Scientist: A phenylalanine sits on one of the target's strands, within reach of both CDR2 and CDR3 of our nanobody. The target is a DUF961 family protein from Staphylococcus, possibly a single domain of it.

Target: MDLVVDFEKTFGEINFLGKEEKEVTKPTSDGGYTKTGEKFYKYTLASEVTGKDIVVKCDKEHEFKRFEPVKLVNGTVKPYVQNSGNFSMVNFSINAEDITSAGASSVDSVPNSKSQSK

Starting nanobody, numbered sequentially: QVQLQESGGGLVQPGGSLRLSCAASGRTNRGYVRSWFRQAPGKEREFVAVAFYLLDFTFYADSVQGRFTVSRDDAKNTVYLQMNSLKPEDTAVYYCAISYFEGNVFKPAYWGQGTQVTVSA

Predicted structure:
């Protein structure tokens, strides 16, 4: 079950860095995969709080400017344990119903940086 | 740098309970989250539990789901692991770690010294 969470509390302001278009696939009975023709997008977003990028999946395509502040609409998290070598880690699958601009005017004052460089 | 101090380990009978504590001192970024791991003799260190306090949910390994509960006391900068219905299989050194996001992965960055939990008749 996906958990609906308040991403601003965890990641702070998030800013657009890039997107990658992907095709939805479905498994076949022979262990392979087939493309459905449906699209989704992986958005790479910078997190103010962590200083690291996160990846969010969303079915809706948008064009944002680099470093444009954005918000997740109905963001959900599916955590799972991933074993990697000598120990396990927690991985997050993050989805959003939509991603919207937090406001083009907020770019004039970059709140996640000490400098107001533009 | 952050320092972590675990406590509360010990010897307990099957079906018993223990509460582990992890006190933190020093500076941390907001994105750092405390988590619990354990390592049984001859096995790899494995994830046990985490409370994502800013996301307001907890996550547990399948082997402890329903028996273990994480909680915290912000005033003491301390996270707890309440372990109920303990089994011999829970015997391990329990570690507190501070973890952070790298992409969509929670990675441990800092480890405590560990506290031994032994469950035997």
């Amino acid at each position: 079950m996906d958990l609906v969470v308040d991403f601003e509390k965890t990641f702070g302001e998030i800013n657009f860095l890039g997107k990658e278009e992907k095709e939805v696939t479905k498994p076949t009975s022979d262990g392979g995969y087939t493309k459905t023709g449906e699209k989704f997008y992986k958005y790479t977003l910078a997190s103010e709080v962590t200083g690291k990028d996160i990846v969010v999946k969303c079915d809706k395509e948008h064009e944002f400017k680099r470093f444009e502040p954005v918000k997740l609409v109905n963001g959900t998290v599916k955590p799972y344990v991933q074993n990697s070598g000598n120990f396990s880690m927690v991985n997050f699958s993050i989805n959003a119903e939509d991603i919207t601009s937090a406001g083009a005017s907020s770019v004039d004052s970059v709140p996640n940086s000490k400098s107001q460089s533009k | 740098q952050v320092q972590l101090q675990e406590s509360g380990g010990g010897l307990v009978q099957p079906g018993g309970s223990l509460r582990l504590s992890c006190a933190a001192s020093g500076r941390t970024n907001r994105g750092y989250v405390r988590s619990w791991f354990r390592q049984a003799p001859g096995k790899e260190r494995e994830f046990v539990a985490v409370a994502f306090y800013l996301l307001d949910f907890t996550f547990y390994a399948d082997s402890v789901q329903g028996r273990f509960t994480v909680s915290r006391d912000d005033a003491k900068n301390t996270v707890y692991l309440q372990m109920n219905s303990l089994k011999p299989e829970d015997t391990a050194v329990y570690y507190c770690a501070i973890s952070y996001f790298e992409g969509n992965v929670f990675k441990p960055a800092y480890w405590g010294q560990g506290t031994q939990v032994t469950v035997s008749a």

Colleague: That is the target's F92. The binder's CDR3 makes backbone hydrogen bonds to it and to target V90 and D53, while CDR2 covers a hydrophobic surface including target V5, P79 and V81. All structures and binding effects here come from computation rather than measurement.

Scientist: Is binding lost with V105S+F106L?

Colleague: No, a gain is predicted, and this mutant becomes the incumbent, the best design so far. In CDR3, S105 trades valine's contact with target M89 for a hydrogen bond to target N91. L106 keeps the backbone bond and contact with target V90 and also reaches F92. Either edit could be responsible.

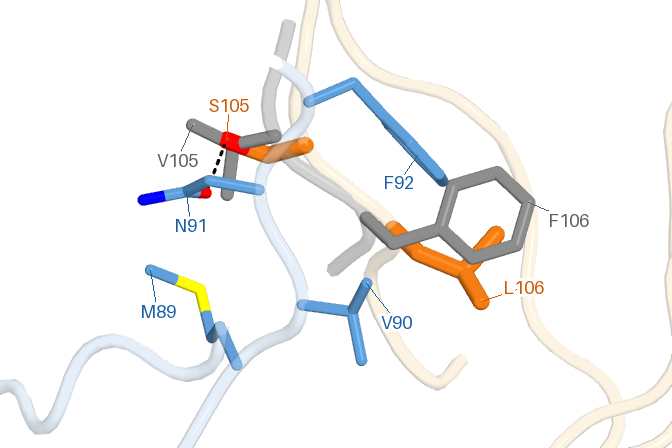
F106L and V105S beside target M89, V90, N91 and F92, with old side chains gray, new ones orange and target residues blue. Here and below, any dashes link polar atoms that lie close in one sampled model; the text follows the consensus of the predictions, so the two can differ.

Scientist: Relative to the incumbent, would L54P+F101L+G103F be expected to raise or lower binding?

Colleague: Neither, most likely, so the incumbent stays. P54 in CDR2 keeps target K9 but loses T10. In CDR3, L101 keeps target F11 and F92 but loses T10 and T50, while F103 adds side-chain contact to its backbone bond with target D53. Gains and losses may cancel.

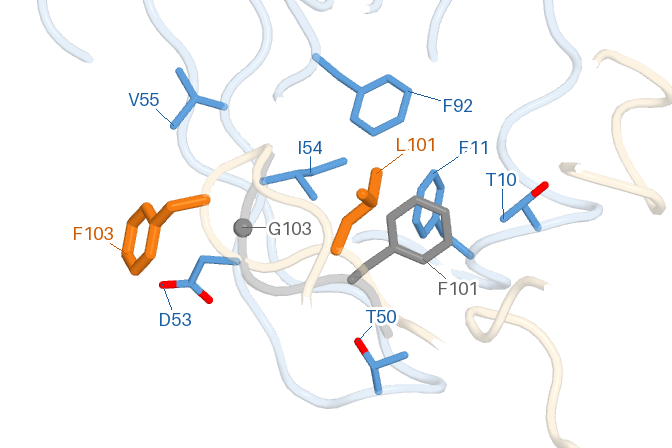
F101L and G103F with target F11, T50, D53 and F92.

Scientist: Tell me whether K107R+P108V affects binding.

Colleague: It seems to: predicted binding weakens sharply. R107 only grazes target M89, which the lysine lay against, and V108 gives up proline's contact with target F87. The binder's framework F47 also loses its bond to target S88. Proline's rigid ring may help position this end of CDR3, though the edits aren't separated.

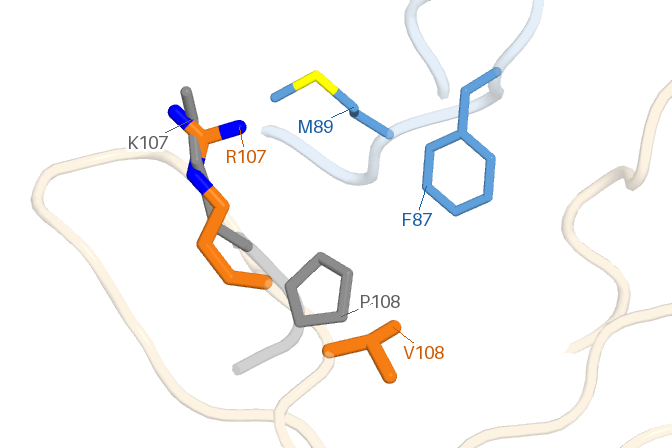
K107R and P108V with target F87 and M89.

Scientist: Is G31L+D56G+E102D deleterious?

Colleague: No, it is predicted to be advantageous, and all three edits carry forward. In CDR1, L31 lies against target T10, V49 and T50, where glycine had no side chain to offer. The shorter D102 forms a salt bridge with target K52, which glutamate hardly reached. Binder position 56 has no lasting contact before or after. The added packing and charge pairing are both plausible contributors.

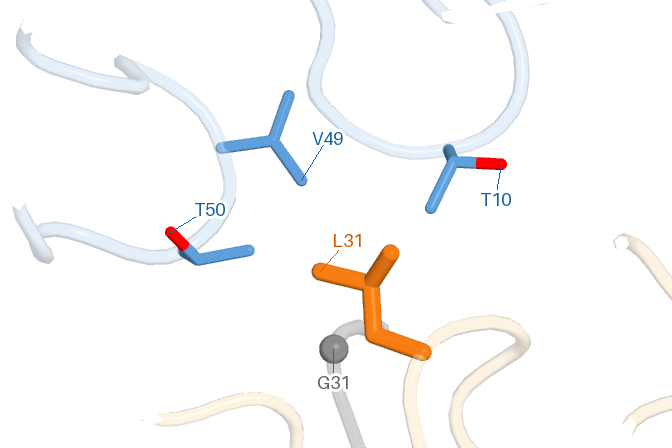
G31L with target T10, V49 and T50.

Scientist: Does R30Y+F101L+S105L cost us binding?

Colleague: Yes, predicted binding declines steeply, and the binder can't be placed reliably. In the incumbent, R30 rests on target K9 and hydrogen-bonds to its backbone, F101 meets target F11 and F92, and S105 bonds to target N91. Removing those polar groups may matter, but there are no trustworthy new contacts to inspect.

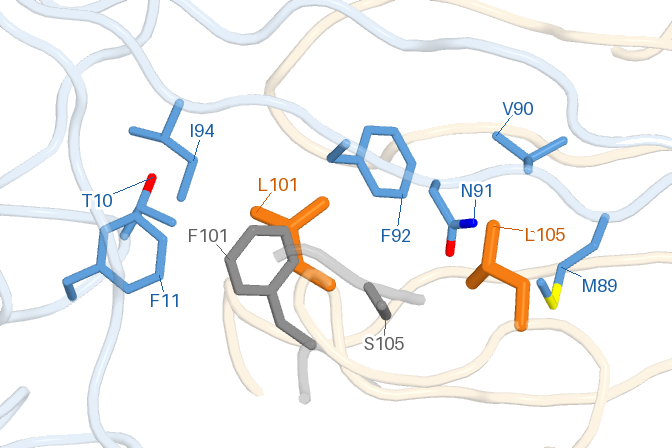
F101L and S105L with target F11, N91 and F92.

Scientist: Would F57H+N104I+S105R be expected to raise or lower binding?

Colleague: Lower it greatly, the prediction says, leaving the binding mode uncertain. The incumbent's F57 covers target L3 and P79, and histidine is more polar. Its N104 hydrogen-bonds to the backbone of target V55 and F92, which an isoleucine side chain cannot do. The serine that bonds to target N91 goes too, so each edit is a suspect.

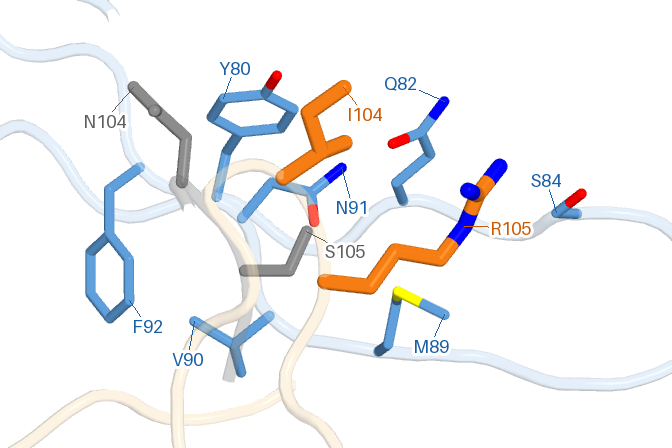
N104I and S105R, laid onto the earlier design's pose, with target M89, V90, N91 and F92.

Scientist: Tell me whether L31F+G56L+N104F changes binding.

Colleague: It seems to: predicted binding is far weaker, with no dependable arrangement of the complex. Binder positions 31 and 56 gain bulk, and the amide of N104 is removed again. That shared loss suggests the target's backbone needs a polar partner there, although the other edits could contribute.

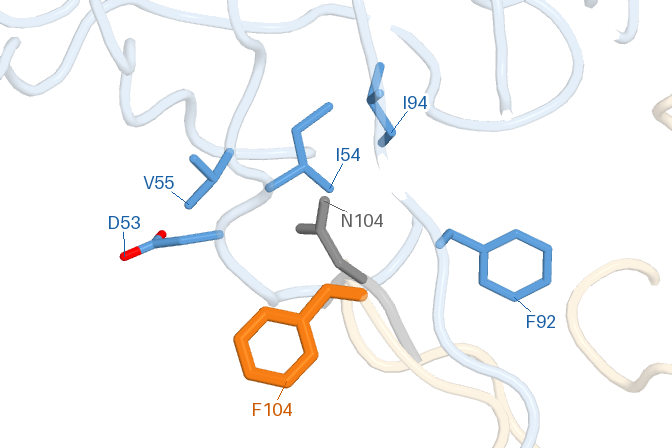
N104F with target D53, V55, F92 and I94.

Scientist: Is L31I+F57Y+F101L harmful?

Colleague: Yes, it is predicted to be. I31 merely brushes target K9, T10 and V49, perhaps because isoleucine branches closer to the backbone than leucine. Y57 gains a hydrogen bond to the backbone of target V4 but leaves P79, and L101 exchanges target F11 for T50. The new bond apparently doesn't make up for the rest.

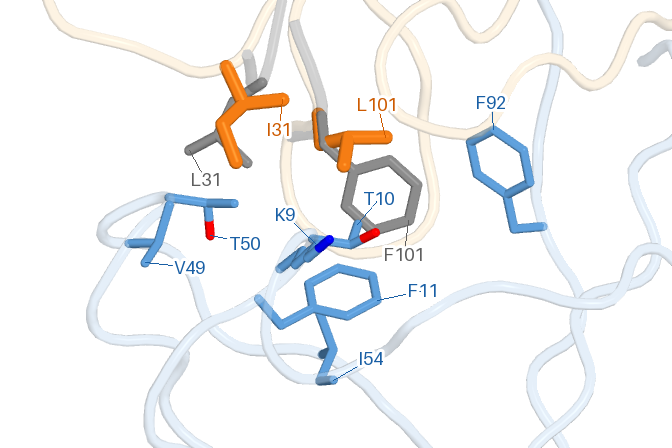
F101L and L31I with target T10, F11, V49, T50 and F92.

Scientist: Is binding lost with F59I alone?

Colleague: Yes, a large decline is predicted. The binder's F59, in CDR2, spans target P79, Y80, V81 and V90, whereas isoleucine retains only P79. Hydrophobic character alone seems insufficient here; the broad, flat ring probably supplies the reach.

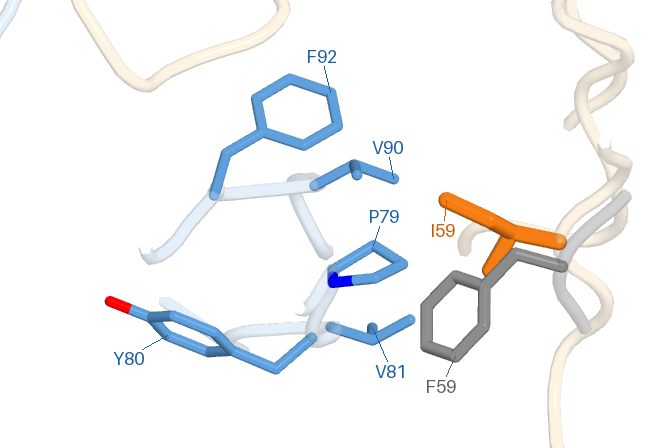
F59I with target P79, Y80, V81 and V90.

Scientist: Against the incumbent, is F59L+L106I predicted to raise or lower binding?

Colleague: Lower it by a wide margin, most likely. L59 keeps target Y80, V81 and V90 but misses P79, while I106 preserves leucine's contacts. Some contacts appear elsewhere, but the binder's framework loses touches with target N86 and F87, and the salt bridge to K52 disappears. Given F59I, I suspect the missing ring.

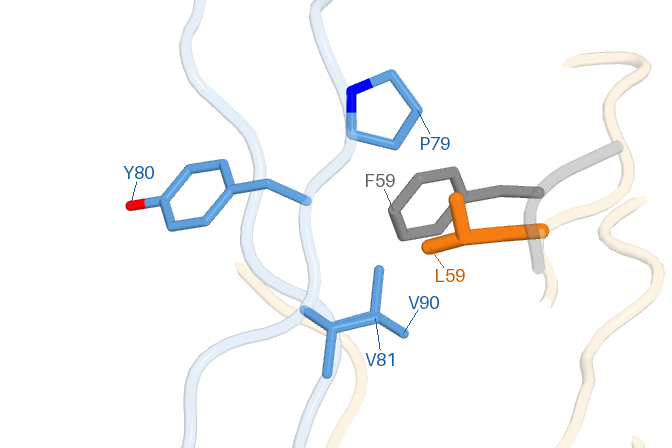
F59L with target P79, Y80, V81 and V90.

Scientist: Tell me whether G56Q affects binding.

Colleague: It doesn't appear to in the prediction, and we keep glycine. Neither residue engages the target consistently, so this CDR2 position seems to have room for a flexible, uncharged side chain without profiting from it.

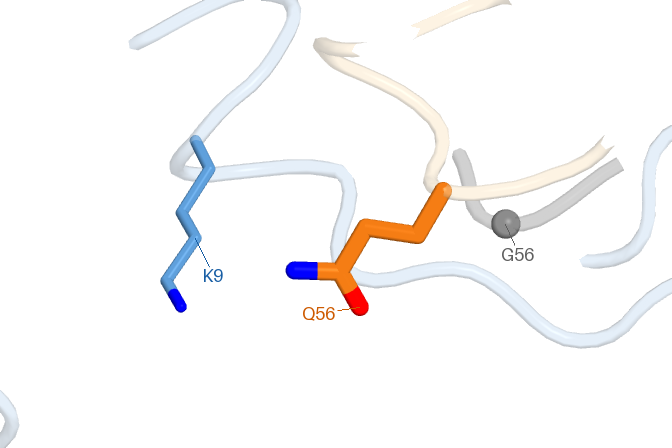
G56Q with target K9.

Scientist: Is F101L deleterious by itself?

Colleague: No, it is predicted to help, and this mutant is the new incumbent. L101 keeps target F11 and F92 and adds T50. The binder's L55 now reaches the same phenylalanines, and its L54 gains a backbone bond with target D6, although binder contacts from F37 to F87 and L106 to F92 lapse. The smaller side chain may let CDR2 settle closer. Its companion edits probably masked this benefit in earlier mutants.

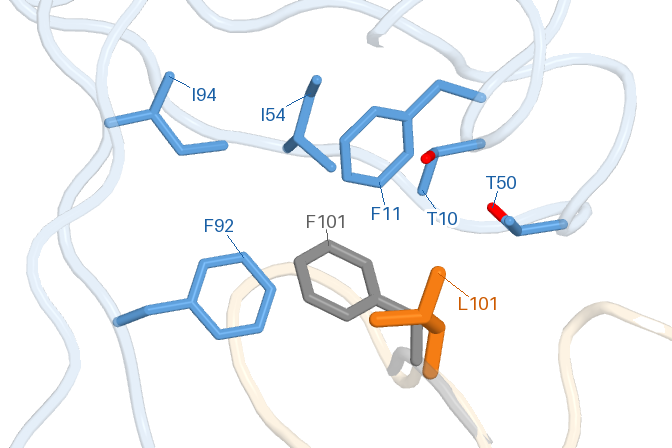
F101L with target F11, T50 and F92.

Scientist: Does binding suffer with L54V+P108M?

Colleague: Yes, predicted binding falls heavily. V54 loses both the backbone bond to target D6 and the contact with K9, and M108 doesn't hold target F87. The binder's L55 also leaves target F11 and F92, and its L31 leaves T10. Both CDR2 and CDR3 lose support, so I can't assign the damage to one edit.

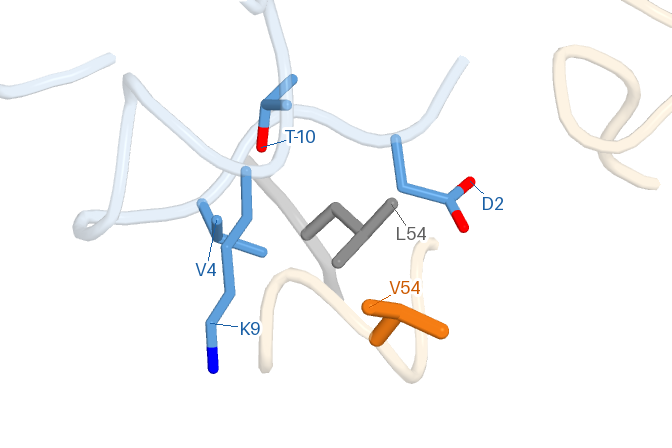
L54V with target V4, K9 and T10.

Scientist: Would K107I be expected to raise or lower binding?

Colleague: Neither; predicted binding is about the same, so lysine stays. I107 fits against target M89 more fully, as suits a hydrophobic side chain, but the binder's D102 loses its salt bridge to target K52. Those effects may offset each other.

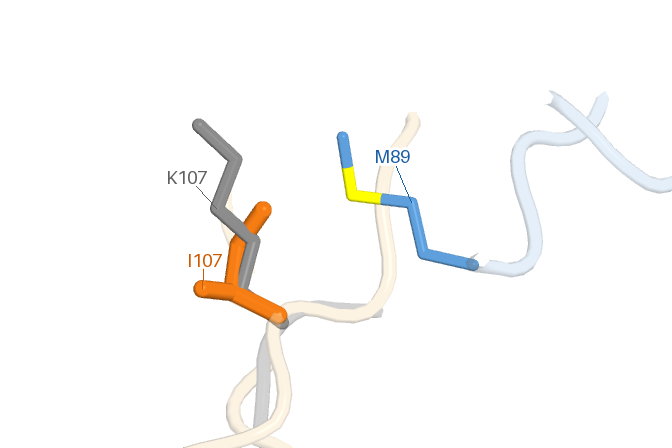
K107I with target M89.

Scientist: Tell me whether G56Y+N104L alters binding.

Colleague: It seems to: binding is predicted to weaken severely, and no credible complex emerges. Tyrosine adds bulk where glycine just skirts target L3 and V5. Leucine resembles asparagine in size, but its side chain cannot bond to the backbone of target V55 and F92. Each N104 replacement so far fares this way, which implicates the amide, though always alongside other edits.

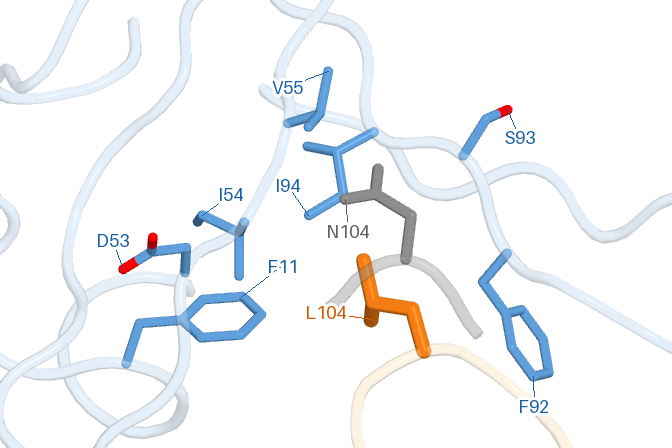
N104L with target D53, V55, F92 and I94.

Scientist: Is L54N detrimental?

Colleague: Yes, according to the prediction. N54 only skims target K9 and T10, and the backbone bond to target D6 goes. The binder's F52 and L106 gain target F92, but its L55 loses F11 and its F57 loses V77 and P79. Leucine's contact with target K9 may help seat the whole CDR2 loop.

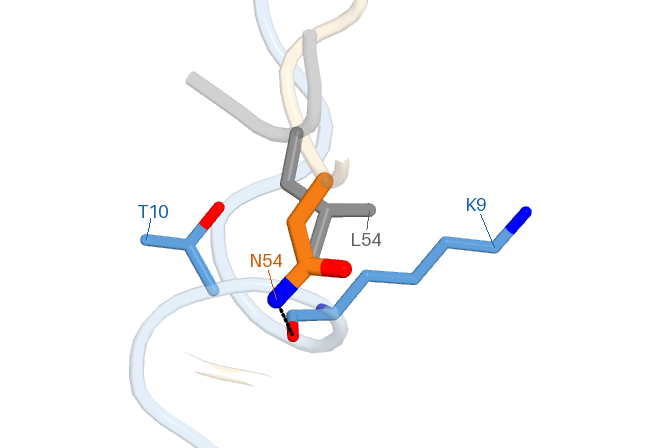
L54N with target K9 and T10.

Scientist: Is binding lost on reverting with L31G+G56D?

Colleague: Yes, predicted binding declines. G31 gives up target T10, and D56 brings a charge against the hydrophobic target L3. The binder's L55 and L101 both lose target F11. That supports keeping L31 and G56 together, without showing which matters more.

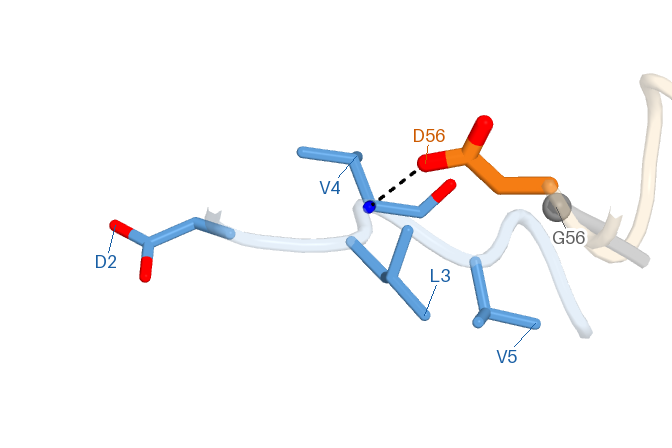
G56D with target D2, L3, V4 and V5.

Scientist: Relative to the incumbent, would F57Y alone be expected to raise or lower binding?

Colleague: Lower it, most likely. F57 touches target V77 and P79, while Y57 keeps only P79, and the earlier bond to target V4 doesn't recur. The added hydroxyl probably suits this nonpolar surface poorly.

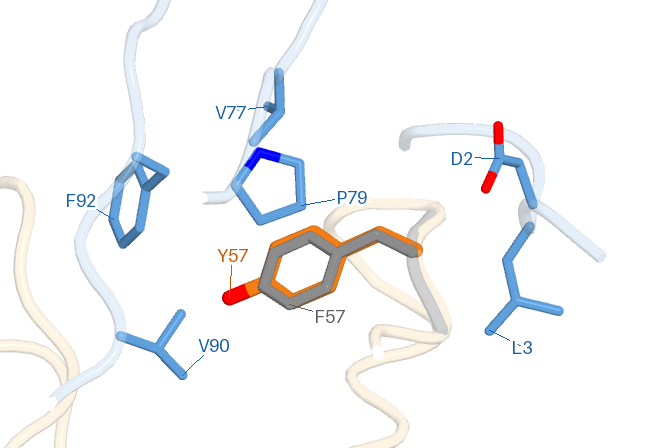
F57Y with target L3, V77 and P79.

Scientist: Tell me whether G56L+L101T+K107H affects binding.

Colleague: It seems to: predicted binding weakens. L56 scarcely meets target L3, and H107 rests against target M89. The smaller, more polar T101 keeps target F92 but loses F11 and T50, and the binder's L55 loses F11 too. Underfilling that hydrophobic spot is my inference, though the edit isn't isolated.

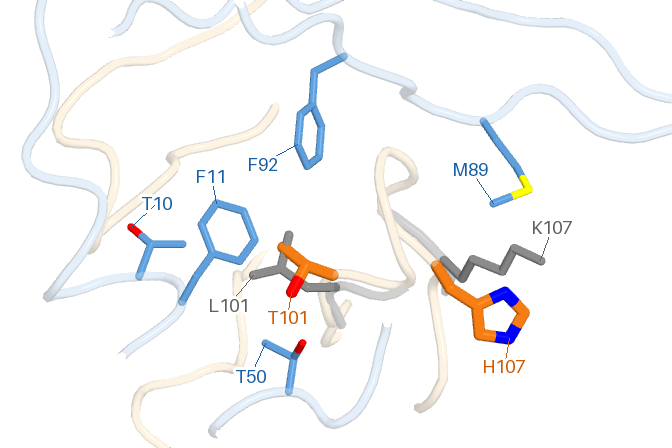
L101T and K107H with target F11, T50, M89 and F92.

Scientist: Which design comes out best overall?

Colleague: The one carrying G31L+D56G+F101L+E102D+V105S+F106L. It is predicted to bind far better than the start, and its interface is modelled with confidence.

Final nanobody: QVQLQESGGGLVQPGGSLRLSCAASGRTNRLYVRSWFRQAPGKEREFVAVAFYLLGFTFYADSVQGRFTVSRDDAKNTVYLQMNSLKPEDTAVYYCAISYLDGNSLKPAYWGQGTQVTVSA

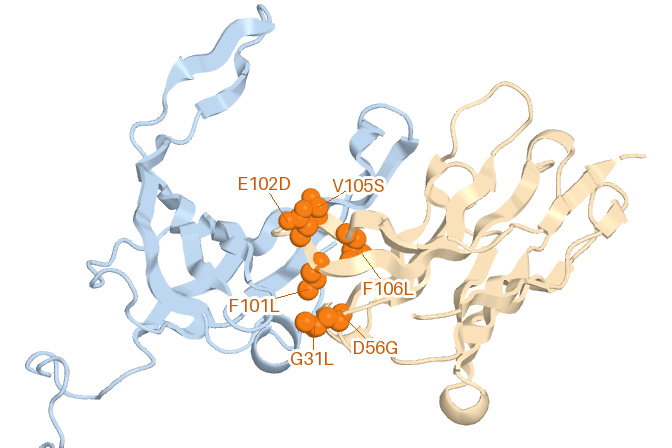
The whole final complex, with the target pale blue, the binder pale orange and side chains that differ from the start as orange spheres.

Scientist: What does this target want from a binder?

Colleague: The predictions favor hydrophobic side chains of particular shapes. Single edits support the binder's F59 across target P79, Y80, V81 and V90, F57 against V77 and P79, L54 beside K9, and L101 among F11, T50 and F92, which binder L55 helps cover.

Combined edits suggest the rest. The binder's N104 bonds to the backbone of target V55 and F92, S105 to N91, and L106 to V90 through its backbone. Binder D102 pairs with target K52, R30 bonds to the backbone of K9, L31 meets T10, and P108 meets F87. Binder position 56 tolerates glutamine and 107 tolerates isoleucine, with no predicted gain.

The predictions favor avoiding aliphatic replacements at binder position 59, tyrosine at 57 and asparagine at 54. Less certainly, they argue against hydrophobic residues at 104, threonine at 101 and giving up the proline at 108.